Designing a minibinder against a lipopolysaccharide galactosyltransferase

The target is UDP-D-galactose:(glucosyl)lipopolysaccharide-1,6-D-galactosyltransferase from Enterobacteriaceae.

Target sequence: MFYNFSQWLKETSPDIVICIDVISCLYANKARKKSGKQFIIFSWPHFSLDHKKHAECITYADYHLAISSGIKEQMMARGISAQDISVVYNPVSIKTIIVPPPERDKPAVFLYVGRLKFEGQKRAKDLFDGLARTIGEWQLHIIGDGSDFEKCQAYSRELGIEQRVIWYGWQSAPWQVVQQKIKNVTALLLTSAFEGFPMTLLEAMSYGIPCISSDCMSGPRDMIKPGLNGELYTPGAIDDFVGHLNRVISGEVKYQHDIIPGTIERFYDVLYFKNFNNAIFSKLQK

Starting binder sequence: MKRKEIIIANGDGKPYDPAYMIAIKLVVKALLRMNEDVEVTVRTNNVVITASSDDSDDVDRIFKRR

The two are predicted to dock like this:
């Protein structure tokens, strides 16, 4: 890697280098020193730095592009100055369709879209523990798979809720399944212990689906406006999770699905492109 | 005026990572669509892809060939 980067610099004079992996920050820095060329180095990690080997290498970059406010905090915890960090997020495409809630006389429809890990990152156990304690009529629709798929199924049987859970497996187009087969969604649920930037929340909200999410590091706090497009609860706080589920099922809390896509406007492509460009090119000018 | 040269580097040893390529493609679109004087090179250990502002509408096609 370093040798290849140094050889390549003999042939080109870049203005900016953006490093997606942490080790490239180190290699770009060393190659710059050796070559005498002047380019600006940005880090742009797409993962939690607390869960990445060699994460300290980001300090070899000059500036930093954080995909969430939480990753900015992780960068600052490693000694990076806040003024050198731009939070750029990741974009979601705007949609022309709203997924409505079910009619009042029908069960609530909860949605989970993602990898199934029973414990660890996704904490799917919390999903089932919470729903098993929830009062009222509900269904859970799960789109995804993972190494714990069978463990999650067995646990739903242990809790006596398996008949309320519909399993779709892995789907290449999960949001087509939502539109064509599920059709009505009360809320999307996320129970994760940690995330980088959980795009499934923005995808759901782009279709007008409110999200009940753990307030995990990182991303959900950037996306969710409690009471308007969803709710946040402390990761692992099952009583609080159940409270949000019960209030939604009873109708004590209602969301207007048609306004929800507007609550995430800053994450749509147009503003993302503008913000990313400003973060990069503002550093080229004096 | 010289064209600004931007490099996106990913060299952590994987030959291909679709999630990174999606993010890279989005950023290449952003840089090329918002600027008239930019050339972007995506460099991994084994893959080099270059696009300029003239290619802004062809990014999906250019990246598909890799």
């Amino acid at each position: 890697m370093f040798y290849n980067f140094s050889q390549w610099l003999k042939e080109t004079s870049p203005d900016i280098v953006i490093c997606i992996d942490v080790i490239s920050c180190l290699y770009a820095n060393k190659a710059r020193k050796k070559s005498g060329k002047q380019f600006i180095i940005f880090s742009w990690p797409h993962f939690s730095l607390d869960h990445k080997k060699h994460a300290e290498c980001i300090t070899y970059a000059d500036y930093h592009l954080a995909i969430s406010s939480g990753i900015k905090e992780q960068m600052m915890a490693r000694g990076i100055s806040a003024q050198d960090i731009s939070v750029v997020y990741n974009p979601v495409s705007i949609k022309t369709i709203i997924v409505p809630p079910p009619e009042r006389d029908k069960p609530a429809v909860f949605l989970y879209v993602g990898r199934l890990k029973f414990e660890g990152q996704k904490r799917a156990k919390d999903l089932f523990d919470g729903l098993a304690r929830t009062i009222g009529e509900w269904q859970l629709h799960i789109i995804g798979d993972g190494s714990d798929f069978e463990k999650c199924q067995a646990y739903s049987r242990e809790l006596g809720i398996e008949q309320r859970v519909i399993w779709y497996g892995w789907q290449s187009a999960p949001w087509q399944v939502v539109q064509q087969k599920i059709k009505n969604v009360t809320a999307l649920l996320l129970t994760s212990a940690f995330e980088g930037f959980p795009m499934t929340l923005l995808e759901a909200m782009s279709y007008g689906i409110p999200c009940i999410s753990s307030d995990c590091m990182s991303g959900p706090r950037d996306m969710i406006k409690p009471g308007l497009n969803g709710e946040l609860y402390t990761p692992g706080a099952i009583d609080d999770f159940v409270g949000h589920l019960n209030r939604v099922i009873s109708g004590e809390v209602k969301y207007q699905h048609d306004i929800i896509p507007g609550t995430i406007e800053r994450f749509y492509d147009v503003l993302y492109f503008k913000n990313f460009n400003n973060a990069i090119f503002s550093k080229l000018q004096k | 005026m010289k064209r600004k040269e931007i490099i996106i580097a990913n060299g952590d040893g994987k030959p291909y990572d679709p999630a990174y390529m999606i993010a890279i493609k989005l950023v290449v679109k952003a840089l090329l669509r918002m600027n008239e004087d930019v050339e972007v090179t995506v460099r991994t250990n084994n893959v080099v892809i270059t696009a300029s502002s003239d290619d802004s509408d062809d990014v999906d096609r250019i990246f598909k060939r890799r």

All structures and binding effects described here are computed by a model rather than measured.

In the starting binder, loop residue D12 touches target D21 and forms a salt bridge with target K52, while strand residue R43 lies against target W8. How do D12E and R43K together affect complex formation? They are predicted to leave it essentially unaffected. E12 keeps the salt bridge, though its charge sits near that of target D21, and K43 still meets W8. Both substitutions preserve charge, which probably explains the similarity. The starting sequence remains the working design.

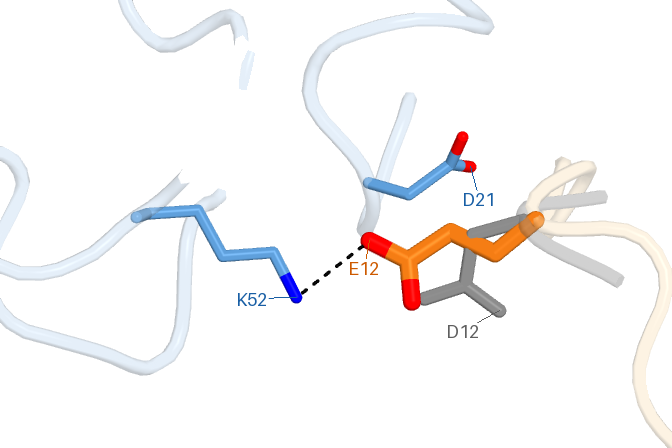
D12E beside target D21 and K52, with the old side chain in gray, the new one in orange and target residues in blue. In every panel, a dashed line is a polar contact in that particular model; the text follows the consensus of the predictions, so the two can differ.

Binder V38, in the second strand, rests against target F281. Would V38I count as an affinity-maturing change? No, predicted affinity stays flat, and the substitution is not kept. Although larger, I38 makes no steady contact with the target, which suggests that this position contributes little.

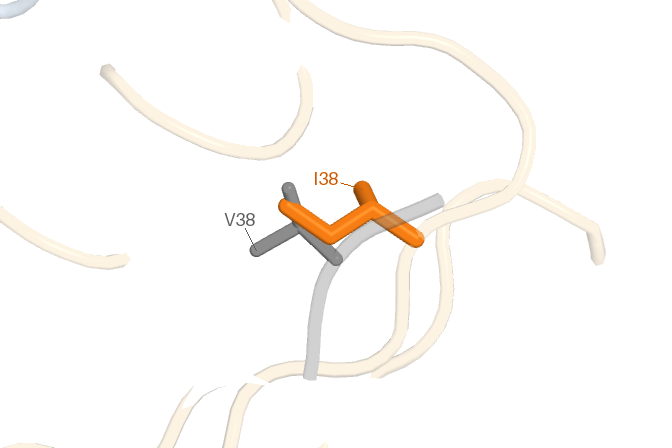
V38I, with the old binder laid onto the new pose and no target residue close enough to draw.

On the binder's first helix, Y20 touches target I20 and H46, and L31 touches target F281. Is the variant with Y20H and L31Y expected to keep, gain or lose binding? It is likely to lose binding and is set aside. H20 retains the same partners, while Y31 reaches target F273, N277 and F281 and hydrogen bonds to N277. However, binder M34 and N35 lose their interactions with N277. The bulky tyrosine may displace its neighbours, or histidine may cover target I20 less well; this step cannot separate the two.

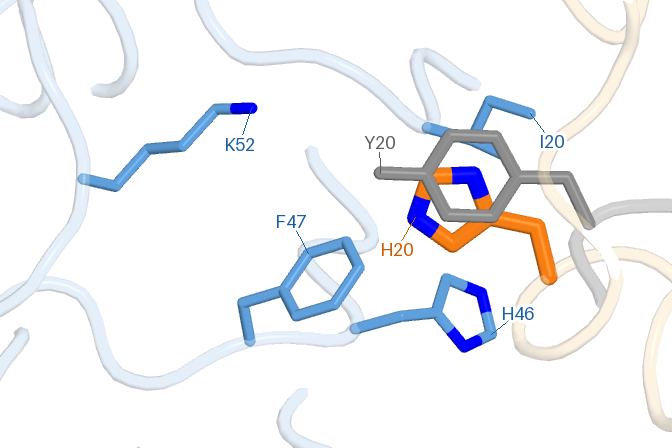
Y20H with target I20, H46, F47 and K52.

Binder I7, in the first strand, pairs through its backbone with target I16 and I18 and touches target W8, P14 and V17. What does I7V do to complex formation? Little change is predicted, so isoleucine stays. V7 gives up P14 and V17 but keeps W8 and the backbone hydrogen bonds. Valine also suits a strand, and the pairing may matter more than the extra carbon.

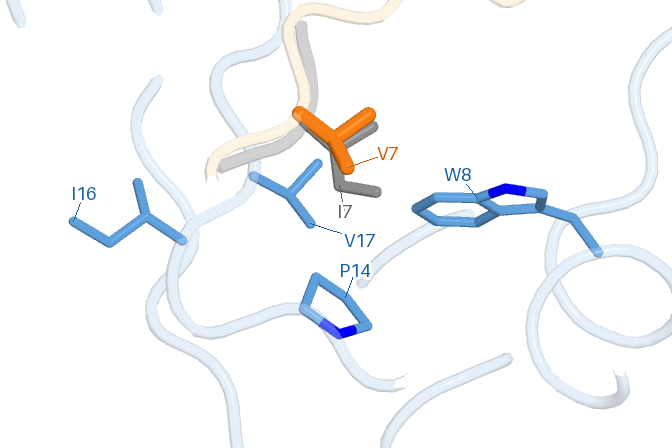
I7V with target W8, P14, I16 and V17.

Binder L31 contacts target F281, and binder R43 contacts target W8. Would L31T with R43V mature affinity? No, computed affinity is about level, and neither is retained. The smaller residues keep those partners, and binder T41 also reaches W8. The salt bridge from binder D12 to target K52 disappears without evident cost. Apparently neither substituted position needs a long side chain.

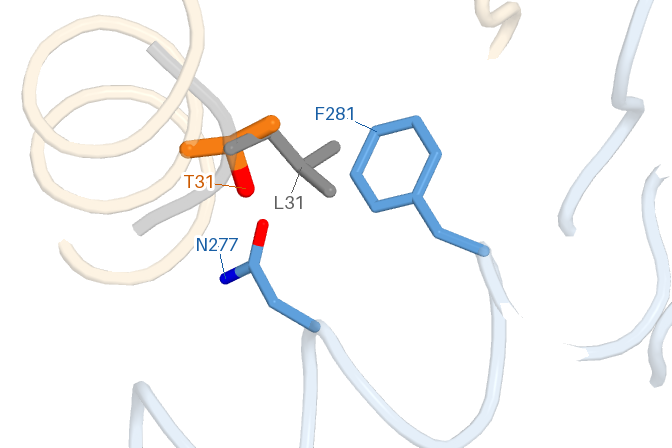
L31T with target N277 and F281.

Binder E5 hydrogen bonds to target T12, and its backbone bonds to target D15 and I16. Should E5Q keep, gain or lose binding? It is expected to keep it, and the working design is unchanged. Q5 loses the T12 bond, settles against target P14 and preserves the backbone pairing. Neither the negative charge nor the bond to T12 seems essential.

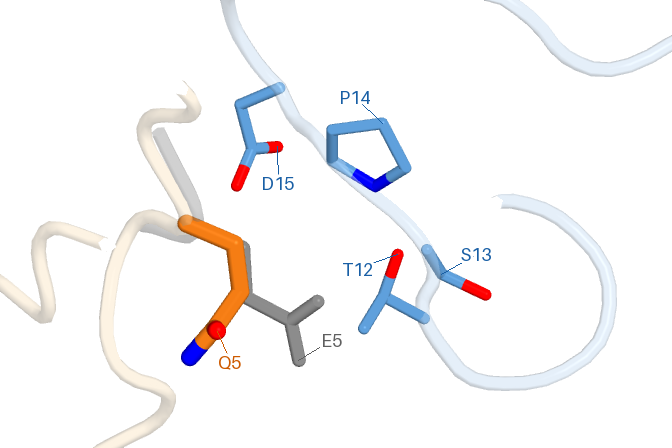
E5Q with target T12, S13, P14 and D15.

Binder A23, on the first helix, touches target W44. What is the effect of A23L on complex formation? It is predicted to be strongly favoured, and this variant becomes the working design. L23 contacts target P91 and Y272 as well as W44, while binder L26 loses its contact with P91. Leucine probably fills a hydrophobic recess that alanine's methyl group leaves mostly empty, shielding the surrounding rings from water.

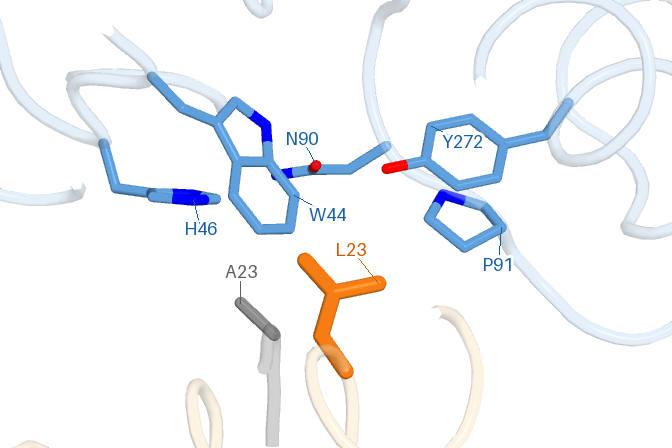
A23L with target W44, H46, N90, P91 and Y272.

In the working design, binder D12 makes a backbone hydrogen bond to target D21, close to its like charge, and binder L31 lies against target N277 and I280. Would D12S with L31E be affinity-maturing? No, predicted affinity erodes sharply, and the pair is discarded. The model cannot place this binder with confidence, so its contacts are unknown. A carboxylate at position 31 could be costly to bury beside target I280 and F281, but the serine's share cannot be separated.

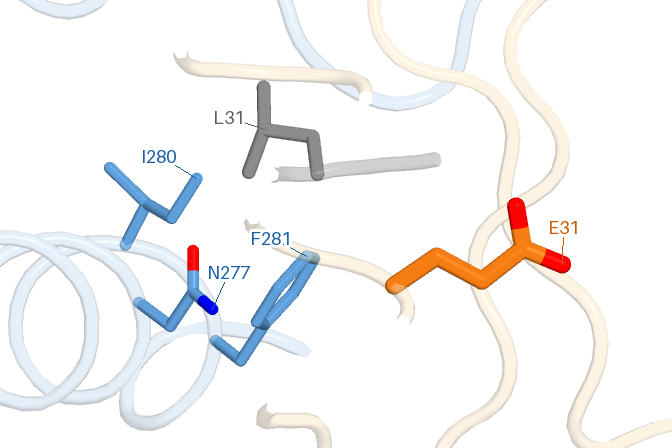
L31E with target N277, I280 and F281.

Binder G11, in the loop after the first strand, hydrogen bonds through its backbone to target D21 and S24. Is G11L likely to keep, gain or lose binding? It is predicted to keep about the same binding and is not adopted. L11 preserves those bonds and adds contacts with target F5, S24 and Y27, but binder I8 and I24 lose touch with target I20. The gains and losses may cancel.

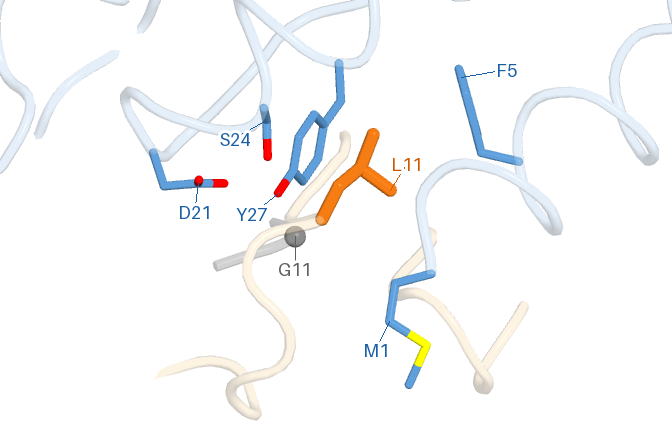
G11L with target M1, F5, D21, S24 and Y27.

Binder N10 only grazes target I20, D21 and S24. How does N10S influence complex formation? It is predicted to make little difference, so asparagine stays. S10 sits against I20 and hydrogen bonds to D21, while binder D12 loses its backbone bond to D21 and binder I8 and I24 slip away from I20. This looks like an exchange of comparable interactions.

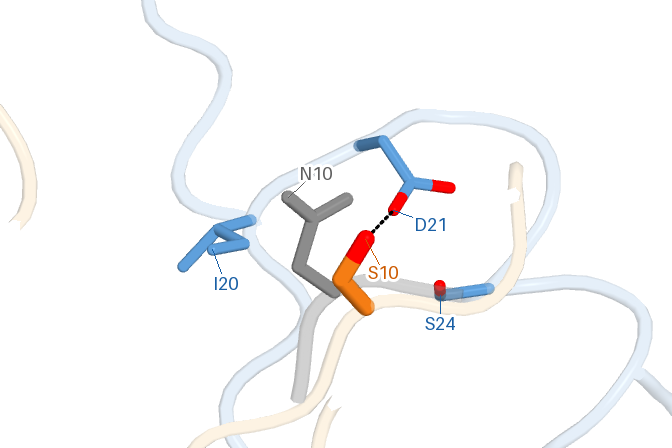
N10S with target I20, D21 and S24.

Binder N10 has only those light contacts, while binder M34, on the first helix, lies across target F273, K274 and N277. Would N10R with M34Y mature affinity? No, modelled affinity falls, and both are dropped. R10 touches target I20 without forming a salt bridge to D21, and Y34 keeps methionine's partners. Binder D12 loses its bond to D21, and binder L31 loses target I280. Added bulk at either site may disturb the fit, though the contacts do not settle the cause.

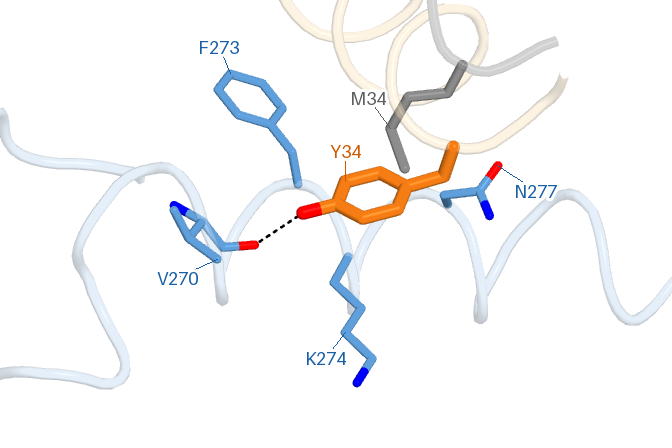
M34Y with target V270, F273, K274 and N277.

Binder E5 bonds to target T12, D15 and I16, and binder D12 sits against target D21. Are E5P and D12F together expected to keep, gain or lose binding? They are likely to keep it, and the working design stands. P5 touches target P14 and still pairs with D15 and I16, but loses the T12 bond and a backbone bond to D15, consistent with proline's lack of an amide hydrogen. F12 spreads over target F2, D21, I23, S24 and Y27. Either both substitutions are neutral or their effects offset.

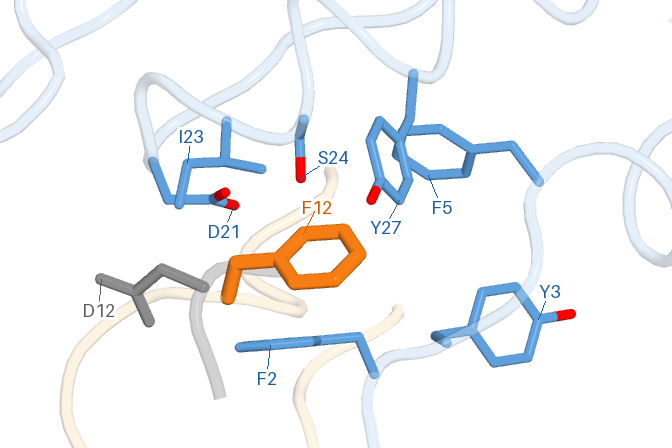
D12F with target F2, Y3, F5, D21, I23, S24 and Y27.

Binder E5 has its bonds to target T12, D15 and I16, whereas binder I49, in the third strand, has no steady target contact. What do E5K and I49S do to complex formation? It is predicted to be favoured, and both join A23L in the working design. K5 keeps the strand pairing, touches target P14 and hydrogen bonds to the backbone of T12; S49 stays clear of the target. Elsewhere, binder I24 gains target W44 and binder Y16 gains target I20, while a few contacts fade. Lysine may suit the neighbourhood of acidic D15, although no salt bridge appears. Serine could also act indirectly, so neither earns sole credit.

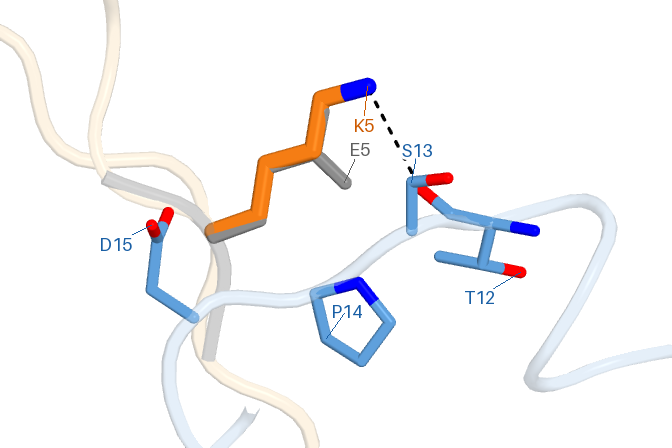
E5K with target T12, S13, P14 and D15.

Binder D12 now sits near the like charge of target D21, and binder L26 touches target F273. Would D12T with L26R be an affinity-maturing pair? No, predicted affinity stays flat, and neither is carried forward. T12 contacts target I23, and R26 keeps F273 while forming a salt bridge with target D269. Binder G11 loses its bond to D21. Surface charges are screened by water, which may explain why the improved charge pairing brings no clear benefit.

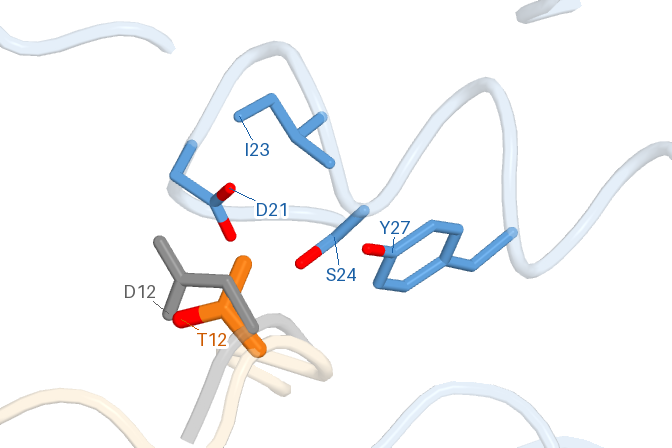
D12T with target D21, I23, S24 and Y27.

Binder K2, near the N-terminus, makes no lasting target contact. Should K2R keep, gain or lose binding? It is expected to keep it, and lysine is retained. R2 also stays off the target, so a neutral result is unsurprising, although binder I24 no longer touches target W44.

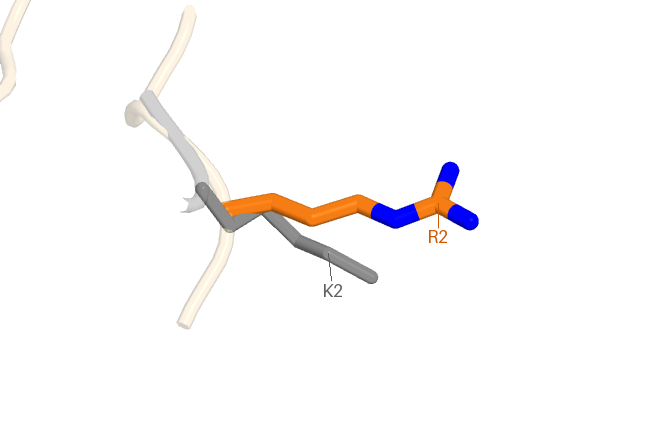
K2R, with no target residue close enough to draw.

Binder I7 now touches target W8, T12, P14 and V17 and pairs with target I16 and I18. How does I7V affect complex formation in this background? Again it is predicted to be about unchanged, and isoleucine stays. V7 keeps everything except T12, and binder K5 also loses its bond to that residue. The preserved strand pairing probably accounts for the tolerance.

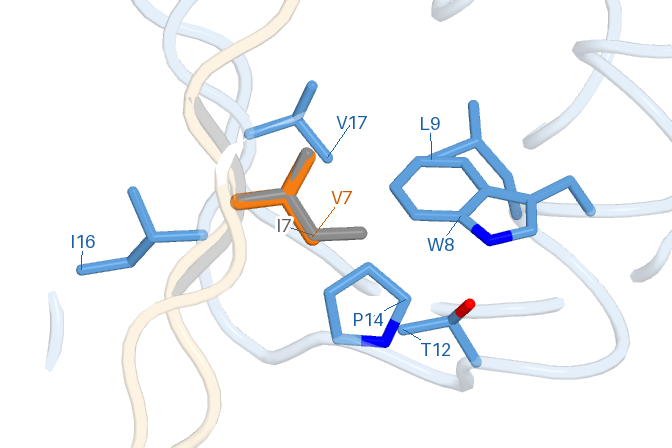
I7V with target W8, L9, T12, P14, I16 and V17.

The best design overall carries E5K, A23L and I49S. Its interface is modelled with confidence, and it is predicted to bind far better than the start.

Final binder sequence: MKRKKIIIANGDGKPYDPAYMILIKLVVKALLRMNEDVEVTVRTNNVVSTASSDDSDDVDRIFKRR

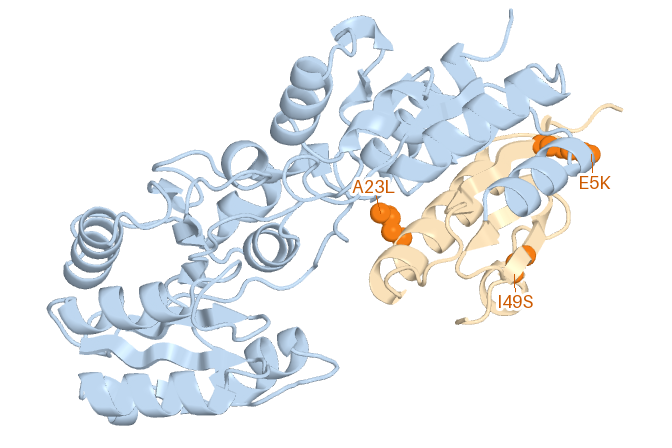
The final complex, with the target in pale blue, the binder in pale orange and side chains that differ from the start as orange spheres.

The predictions favour a binder that pairs a strand with the target and lays a hydrophobic helix alongside. Binder positions 5, 7 and 9 supply backbone hydrogen bonds to target D15, I16, I18 and I20, with isoleucine or valine at 7 facing target W8. The clearest preference is leucine over alanine at binder position 23, against target W44, P91 and Y272. Nonpolar binder residues I24, V27, A30 and M34 extend the helix's contact over target W44, F273 and F276, and binder N35 hydrogen bonds to target N277. Lysine at binder position 5 is favoured together with serine at 49.

Binder positions 2, 11, 12, 38 and 43 appear tolerant, and extra contacts in the loop at 11 and 12 bring no clear predicted gain. Leucine or threonine suits binder position 31. The combinations to avoid are D12S with L31E above all, then Y20H with L31Y and N10R with M34Y. These suggest caution with an acid at 31 or a bulky aromatic at 31 or 34, though none of those substitutions is tested alone.